Side-chain requirements of a nanobody against a helix-turn-helix protein

A phenylalanine near the end of a helix, with a lysine and a tyrosine close by, marked the site examined here on a helix-turn-helix family protein from Bacilli. The binder was a nanobody of 116 residues. All structures and effects on binding described below were predicted by computation, and none was measured.

Target sequence: MSVQENIKKIREAKGITQTSVAKYASLSEMQYYRLEKEAKKIDPNVLFYIAKFLGVDMNIFFNDELTDNVIKDFVK

Starting nanobody: QVQLQESGGGLVQPGGSLRLSCAASGDFFSIYQMGWYRQSPGKQRELVATILSDGDTFHVYSVKGRFTISRENAKNAWYLQMNSLKPEDTGVYYCHAIRRSGRGSWGQGTQVTVSS

Computed backbone of the complex, before any changes:
Amino acid sequence: MSVQENIKKIREAKGITQTSVAKYASLSEMQYYRLEKEAKKIDPNVLFYIAKFLGVDMNIFFNDELTDNVIKDFVK
Amino acid sequence: QVQLQESGGGLVQPGGSLRLSCAASGDFFSIYQMGWYRQSPGKQRELVATILSDGDTFHVYSVKGRFTISRENAKNAWYLQMNSLKPEDTGVYYCHAIRRSGRGSWGQGTQVTVSS
Repeated sequence: MSVQENIKKIREAKGITQTSVAKYASLSEMQYYRLEKEAKKIDPNVLFYIAKFLGVDMNIFFNDELTDNVIKDFVK
Repeated sequence: QVQLQESGGGLVQPGGSLRLSCAASGDFFSIYQMGWYRQSPGKQRELVATILSDGDTFHVYSVKGRFTISRENAKNAWYLQMNSLKPEDTGVYYCHAIRRSGRGSWGQGTQVTVSS
């Protein structure tokens, strides 16, 4: 899975809207929407704020197994 | 090993106020981030407000200006002040702690009902 898919999975599992993440990361709603959908390199500074807001280490997004473990830990 | 207990829920009329409390016990020094979530029947839990590790707060648009998350470090407690309550705010409210280990803990929830 891509980094973008892992971000989306964690965000959805935590019940967090795209609008909320976008606002915290100083992105427009459309910019964040495209970030989750497009297989592009993500600005490290933006990724830092996304990780901070979602309450995870940034490295988790780069590892499918770690992402899945976060999701399981959150969803009962 | 963090235990979370919510309190302060209840039945209130539209326009009313409630103050929810979340008390942590056990290894509460390990708490890194705290959030308030709510769940209506048949829906997924959704974020309402969060207080981040550096003290920054965030409130979702639907509650901004009406709800305020806060922390009282001396009591190891977190609060959600809810003003100008609406029927659509009805649900079970949960606090959720993310510990420095990366593991999460949920409280048991407190019911908030807004109706005439």

Residues were numbered sequentially along each chain, without an antibody scheme. In the starting model, CDR2 of the binder placed F58 against that phenylalanine, target F53, while binder D54 formed a salt bridge with target K52. Framework L47 met target G15 and I16, CDR3 reached target G55 and D73, and binder Y37, H96 and W106 gathered around target F74. Each round made a swap in the parent sequence, meaning the best design up to that point.

The first round made F58W in CDR2, where the phenylalanine rested on target S20 and F53. Carrying this swap, the modelled complex appeared less stable than that of the parent sequence. The variant could not be placed reliably, perhaps because the larger indole fitted poorly where a phenyl ring had sat.

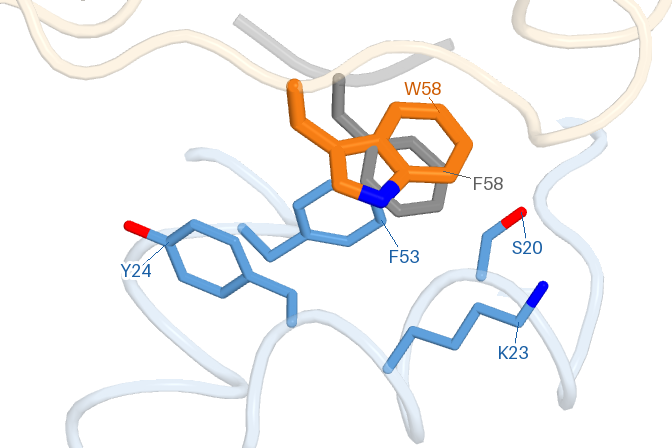
F58W is shown with the old side chain in gray, the new one in orange, and target S20, K23, Y24 and F53 in blue. Only one of the repeated predictions is pictured each time, with dashes for its possible hydrogen bonds; the discussion ignores those that don't recur across predictions.

D56P replaced a CDR2 aspartate that only grazed target Y24 and K52. Its predicted affinity came out behind that of the parent sequence, and its position on the target was uncertain. Proline removes a hydrogen-bonding side chain and restricts the backbone, and either change could have mattered.

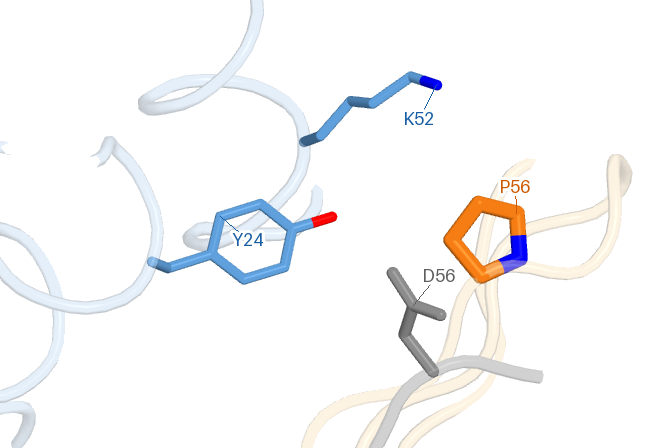
D56P is shown beside target Y24 and K52.

T50I, also in CDR2, altered a threonine in faint contact with target F53. With it applied, binding was predicted to be reduced. No dependable geometry emerged, although the result suggested that this position needed either the hydroxyl or the smaller size of threonine.

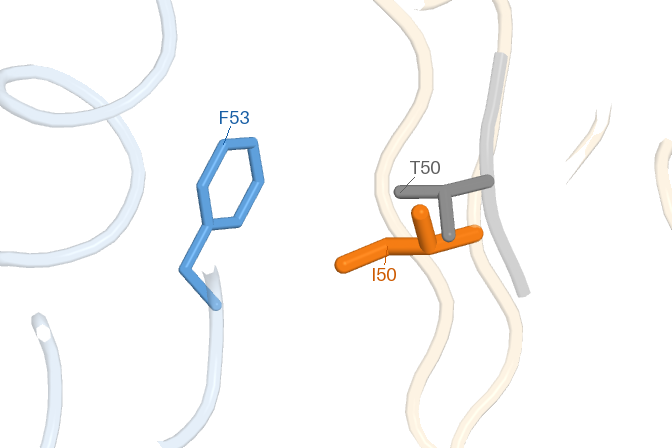
T50I is shown near target F53.

L52T exchanged the CDR2 leucine that lay against target Y24 and K52. With threonine, the nanobody was expected to bind less avidly, and the starting sequence remained the parent. The new contacts were unresolved, but a shorter, more polar residue would plausibly cover less of the tyrosine ring and the lysine's hydrocarbon stem.

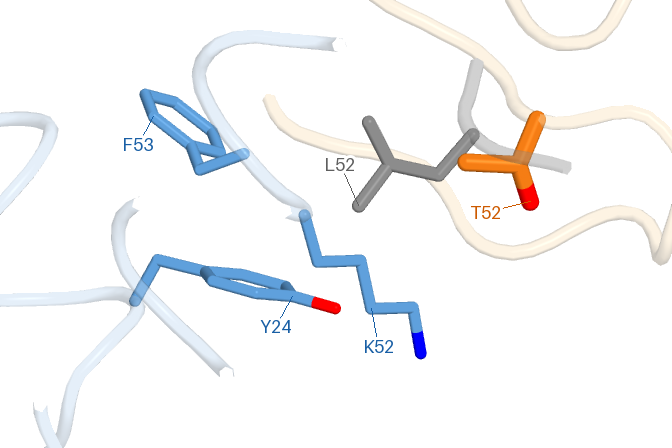
L52T is overlaid on the parent's pose, with target Y24, K52 and F53.

Y32R changed a CDR1 tyrosine that had no persistent contact with the target. Swapping in arginine left a far stronger predicted binder, which became the parent sequence. R32 had no steady partner in this model either, but binder L47 now leaned on target F53, and binder D54 fitted against target K52. The benefit may have been indirect, since contacts at the swapped position did not explain it.

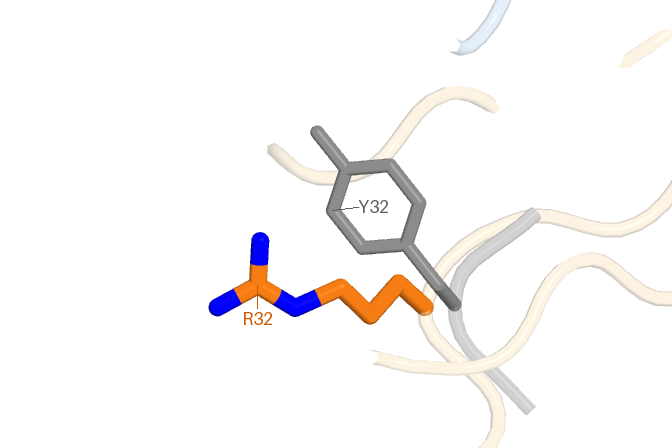
Y32R is shown with no target residue near enough to be drawn.

G102T added a side chain to a CDR3 glycine that brushed target D73. Relative to the new parent sequence, it greatly weakened the computed association and left no well-defined complex. Threonine branches immediately beside the backbone, which may have interfered with the shape of the loop.

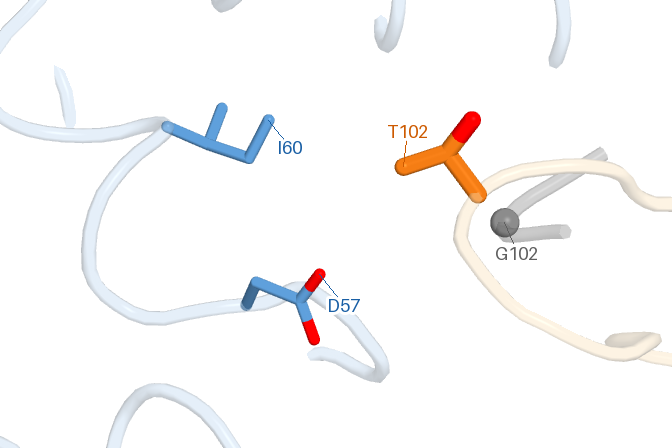
G102T is superimposed on the parent's pose, near target D57 and I60.

Q33M replaced a CDR1 glutamine in light contact with target K52, F53 and G55. With methionine, the modelled complex appeared far less stable than the parent's, and its arrangement was uncertain. Because methionine is similar in length, loss of the hydrogen-bonding amide seemed a likelier cause than size.

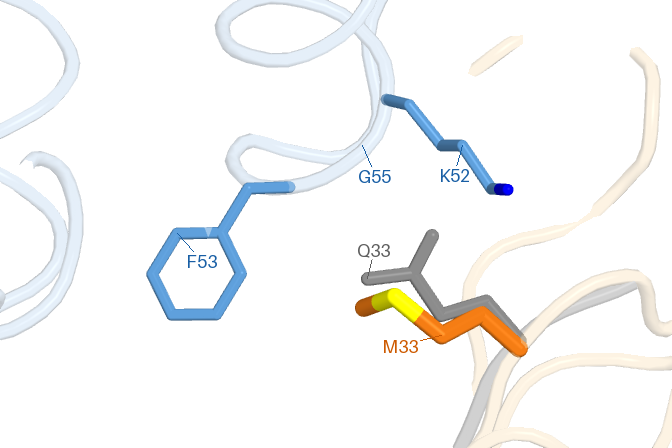
Q33M is laid onto the parent's pose beside target K52, F53 and G55.

Q33F put an aromatic ring in place of the same glutamine, at the edge of target K52, F53 and G55. Predicted affinity fell far behind that of the parent sequence. No trustworthy placement was found, and added hydrophobic surface apparently could not substitute for the amide.

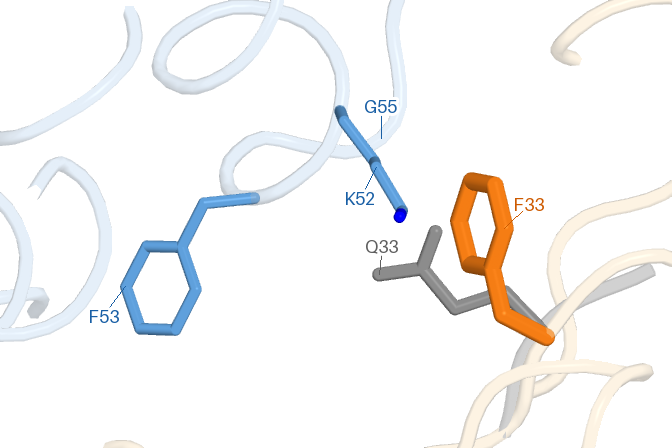
Q33F is overlaid on the parent's pose, with target K52, F53 and G55.

L52E returned to the CDR2 leucine, which in this parent touched target F53 as well as Y24 and K52. With glutamate in place, computed binding was sharply reduced, and the contacts could not be assigned. A salt bridge to target K52 was conceivable, but burying a carboxylate against aromatic rings probably cost more than such a pairing could repay.

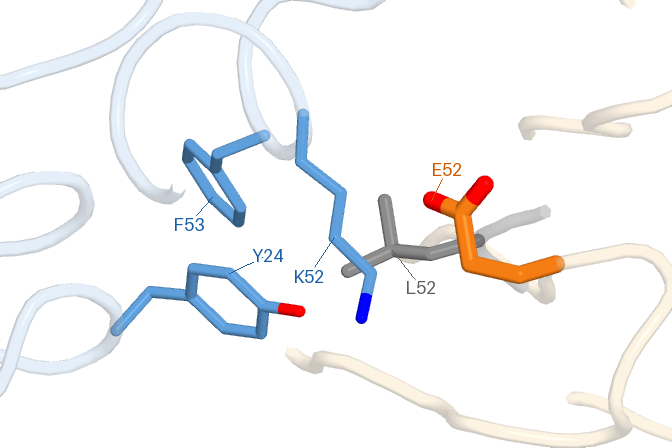
L52E is set on the parent's pose among target Y24, K52 and F53.

I98L rearranged the CDR3 side chain that sat on target G55. The variant was expected to bind far less avidly than the parent sequence and had no settled orientation. Leucine and isoleucine are isomers, so the position of the branch presumably mattered, either for the fit against glycine or for the conformation of CDR3.

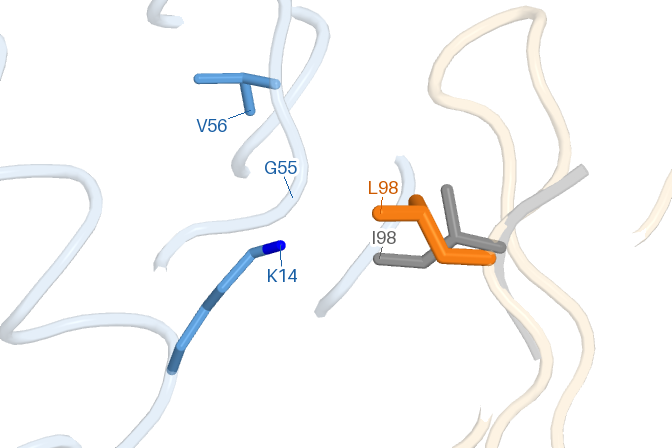
I98L is superimposed on the parent's pose, with target K14, G55 and V56.

F58L removed the CDR2 ring that by then lay across target S20, K23, Y24 and F53. Introducing leucine left a much weaker predicted binder than the parent sequence. The nanobody shifted, bringing L58 against target Y24, K52 and F53. Binder L47 lost its backbone hydrogen bond with target G15, binder D54 lost its packing against target K52, and the hydrogen bond from binder W106 moved from the backbone of target F74 to that of D73. The phenyl ring thus seemed to help hold the whole interface in register.

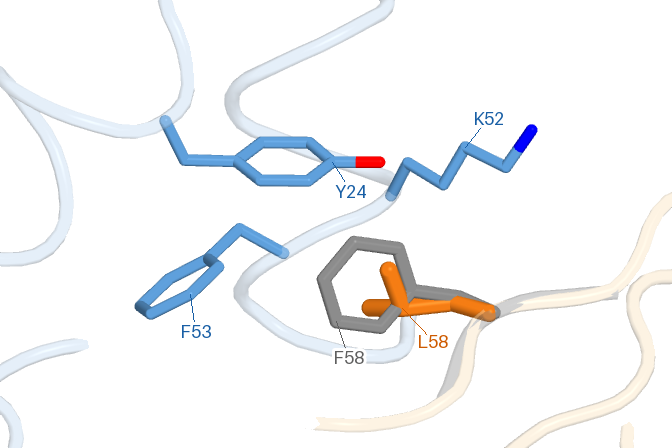
F58L is shown with target Y24, K52 and F53, the old binder laid onto the new pose.

G102M revisited the CDR3 glycine on the fringe of target D73. Relative to the parent sequence, it strengthened the predicted association, and it was carried forward with Y32R. M102 settled against target V56. Unlike threonine, methionine is unbranched and flexible, which probably let it reach this hydrophobic surface without crowding its own backbone.

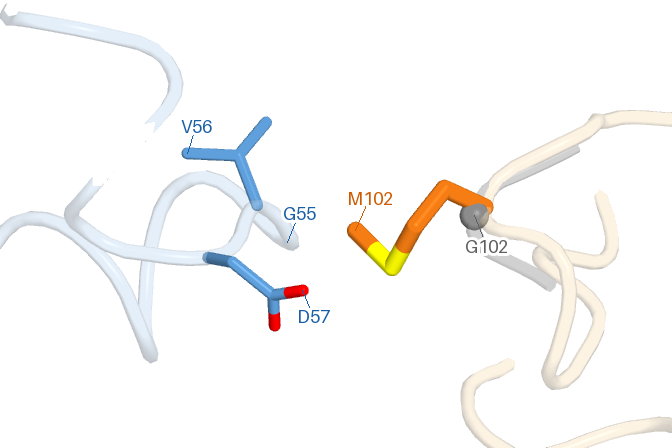
G102M is shown beside target G55, V56 and D57.

Q33L was made in Y32R+G102M, where the CDR1 glutamine still skirted target K52, F53 and G55. Carrying leucine, the modelled complex appeared much less stable and lacked a reliable geometry. As with methionine and phenylalanine, a nonpolar side chain seemed unable to do the work of glutamine.

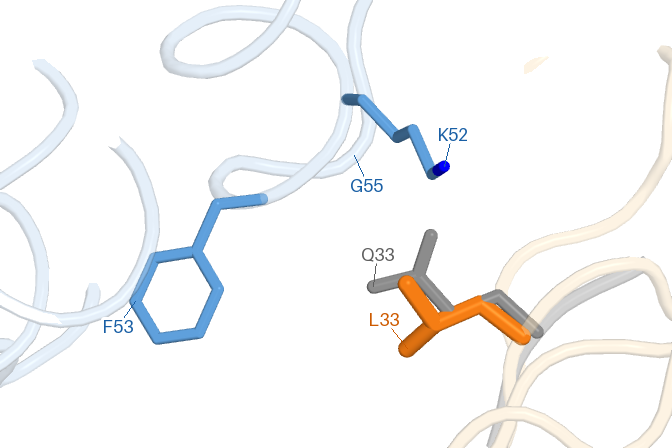
Q33L is laid onto the parent's pose near target K52, F53 and G55.

I98L was then repeated with M102 present in the same loop and the isoleucine still resting on target G55. Set against the parent sequence, its predicted affinity again came out far behind, with no clear placement. The preference for isoleucine therefore held in both backgrounds.

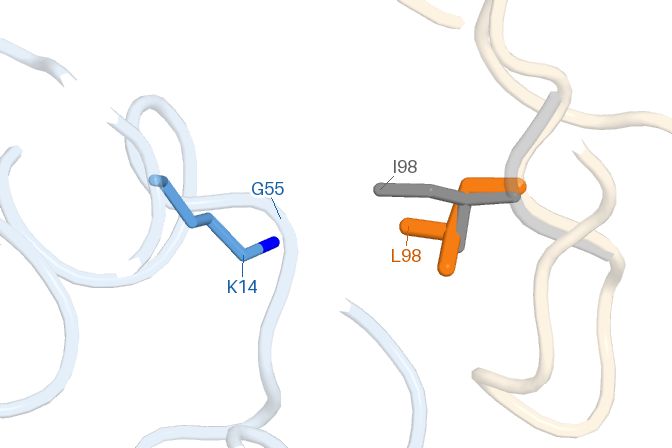
I98L is overlaid on the parent's pose, with target K14 and G55.

F58A cut the CDR2 side chain spanning target S20, K23, Y24 and F53 back to a methyl group. With this swap applied, binding was predicted to be greatly reduced. The complex was poorly defined, probably because alanine left that surface uncovered. Neither smaller nor larger replacements had matched phenylalanine.

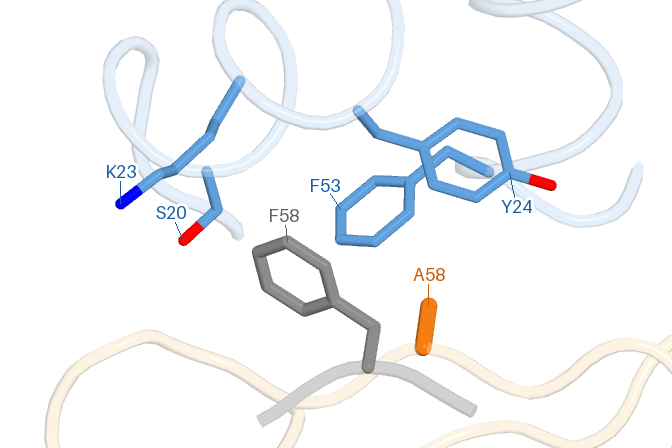
F58A is shown with target S20, K23, Y24 and F53.

Q33E kept the shape of the CDR1 glutamine bordering target K52, F53 and G55 but made it acidic. The nanobody was expected to bind much less avidly than the parent sequence, and its contacts remained uncertain. Glutamate's charged side chain cannot donate a hydrogen bond, so loss of the amide donor offered one explanation for every swap at this position.

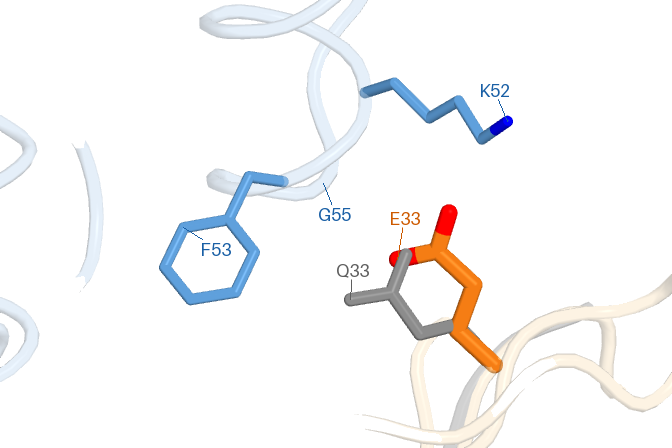
Q33E is set on the parent's pose beside target K52, F53 and G55.

G104E replaced a CDR3 glycine whose backbone was hydrogen-bonded to target D73. Relative to the parent sequence, it severely weakened the computed association. No convincing arrangement was obtained; the glutamate may have repelled target D73 or disturbed a backbone conformation that suited glycine.

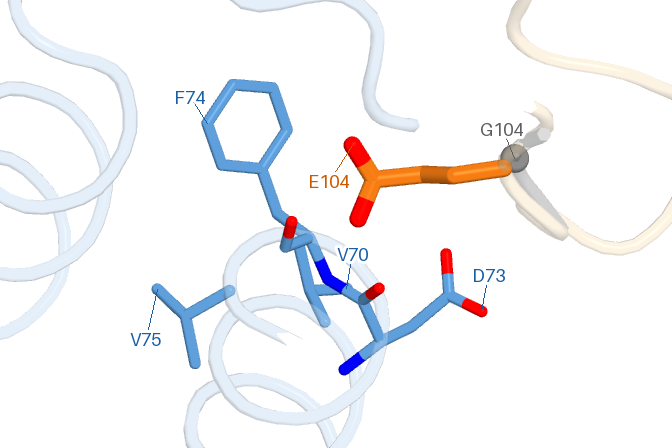
G104E is superimposed on the parent's pose, near target V70, D73, F74 and V75.

L52W enlarged the CDR2 leucine, which at this stage contacted target Y24 and F53. With tryptophan, the nanobody was predicted to bind far more avidly, and it became the parent sequence. W52 lay against target Y24, K52 and F53 and hydrogen-bonded to the backbone of K52. Further hydrogen bonds joined binder R32 to the backbone of target G55, binder Q33 to the backbone of target F53, and binder D56 to target Y24, although binder I98 lost its packing against G55. The indole probably succeeded where threonine and glutamate had not because it combines a broad hydrophobic face with a hydrogen-bond donor.

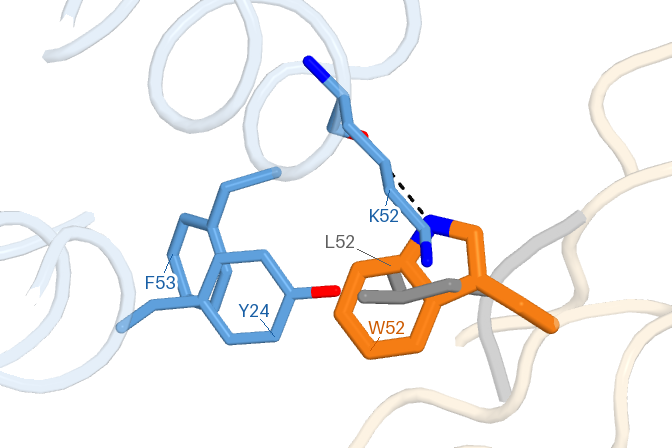
L52W is shown among target Y24, K52 and F53.

D56L exchanged the CDR2 aspartate now hydrogen-bonded to target Y24. Swapping in leucine left a far weaker predicted binder, and the parent sequence was retained. L56 rested against Y24 without the hydrogen bond, and binder Q33 lost its bond to the backbone of target F53, while binder I98 returned to target G55. Nonpolar contact apparently did not compensate for the polar links lost.

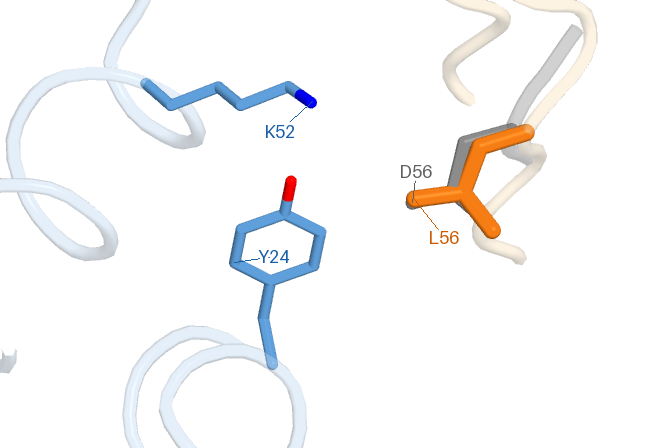
D56L is shown beside target Y24 and K52.

The best design overall was Y32R+L52W+G102M, which was predicted to bind far better than the starting nanobody.

Final sequence: QVQLQESGGGLVQPGGSLRLSCAASGDFFSIRQMGWYRQSPGKQRELVATIWSDGDTFHVYSVKGRFTISRENAKNAWYLQMNSLKPEDTGVYYCHAIRRSMRGSWGQGTQVTVSS

In its confidently modelled interface, binder R32 also formed a salt bridge with target D57, and binder M102 extended over target V56, D57 and I60. Framework Q44 and W106 hydrogen-bonded to the backbones of target E12 and F74, respectively. Binder K64 remained near target K23, a pairing of like charges that no round had tested.

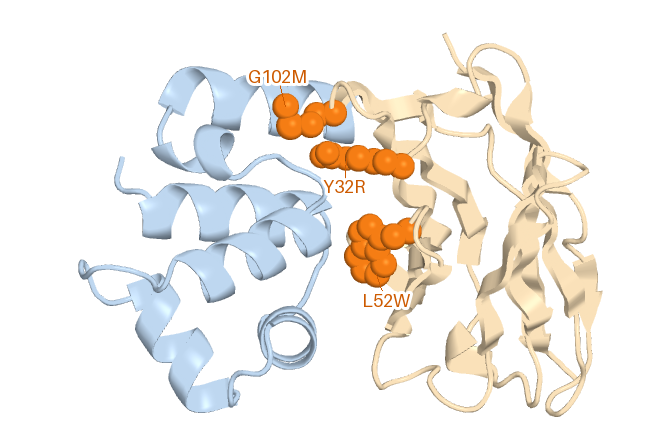
The whole final complex is shown with the target in pale blue, the binder in pale orange, and side chains that differ from the start as orange spheres.

Taken together, the predictions favored a binder that covered target Y24, K52 and F53 with two particular aromatics, tryptophan at position 52 and phenylalanine at 58. Around them they favored polar partners, with the amide of binder Q33 facing the target backbone and binder D56 facing the tyrosine. The target loop from G55 to D57 was best served by arginine at binder position 32 and a long, unbranched hydrophobic residue at 102. The binder's D54 salt bridge, its L47 backbone pairing and its rings around target F74 were present in both the starting and final designs, but were never varied. The predictions argued against small or acidic residues at binder position 52, resizing the side chain at 58, nonpolar or acidic residues at 33, proline or leucine at 56, threonine at 102 and glutamate in place of G104. They also disfavored T50I and I98L, modest as those swaps looked.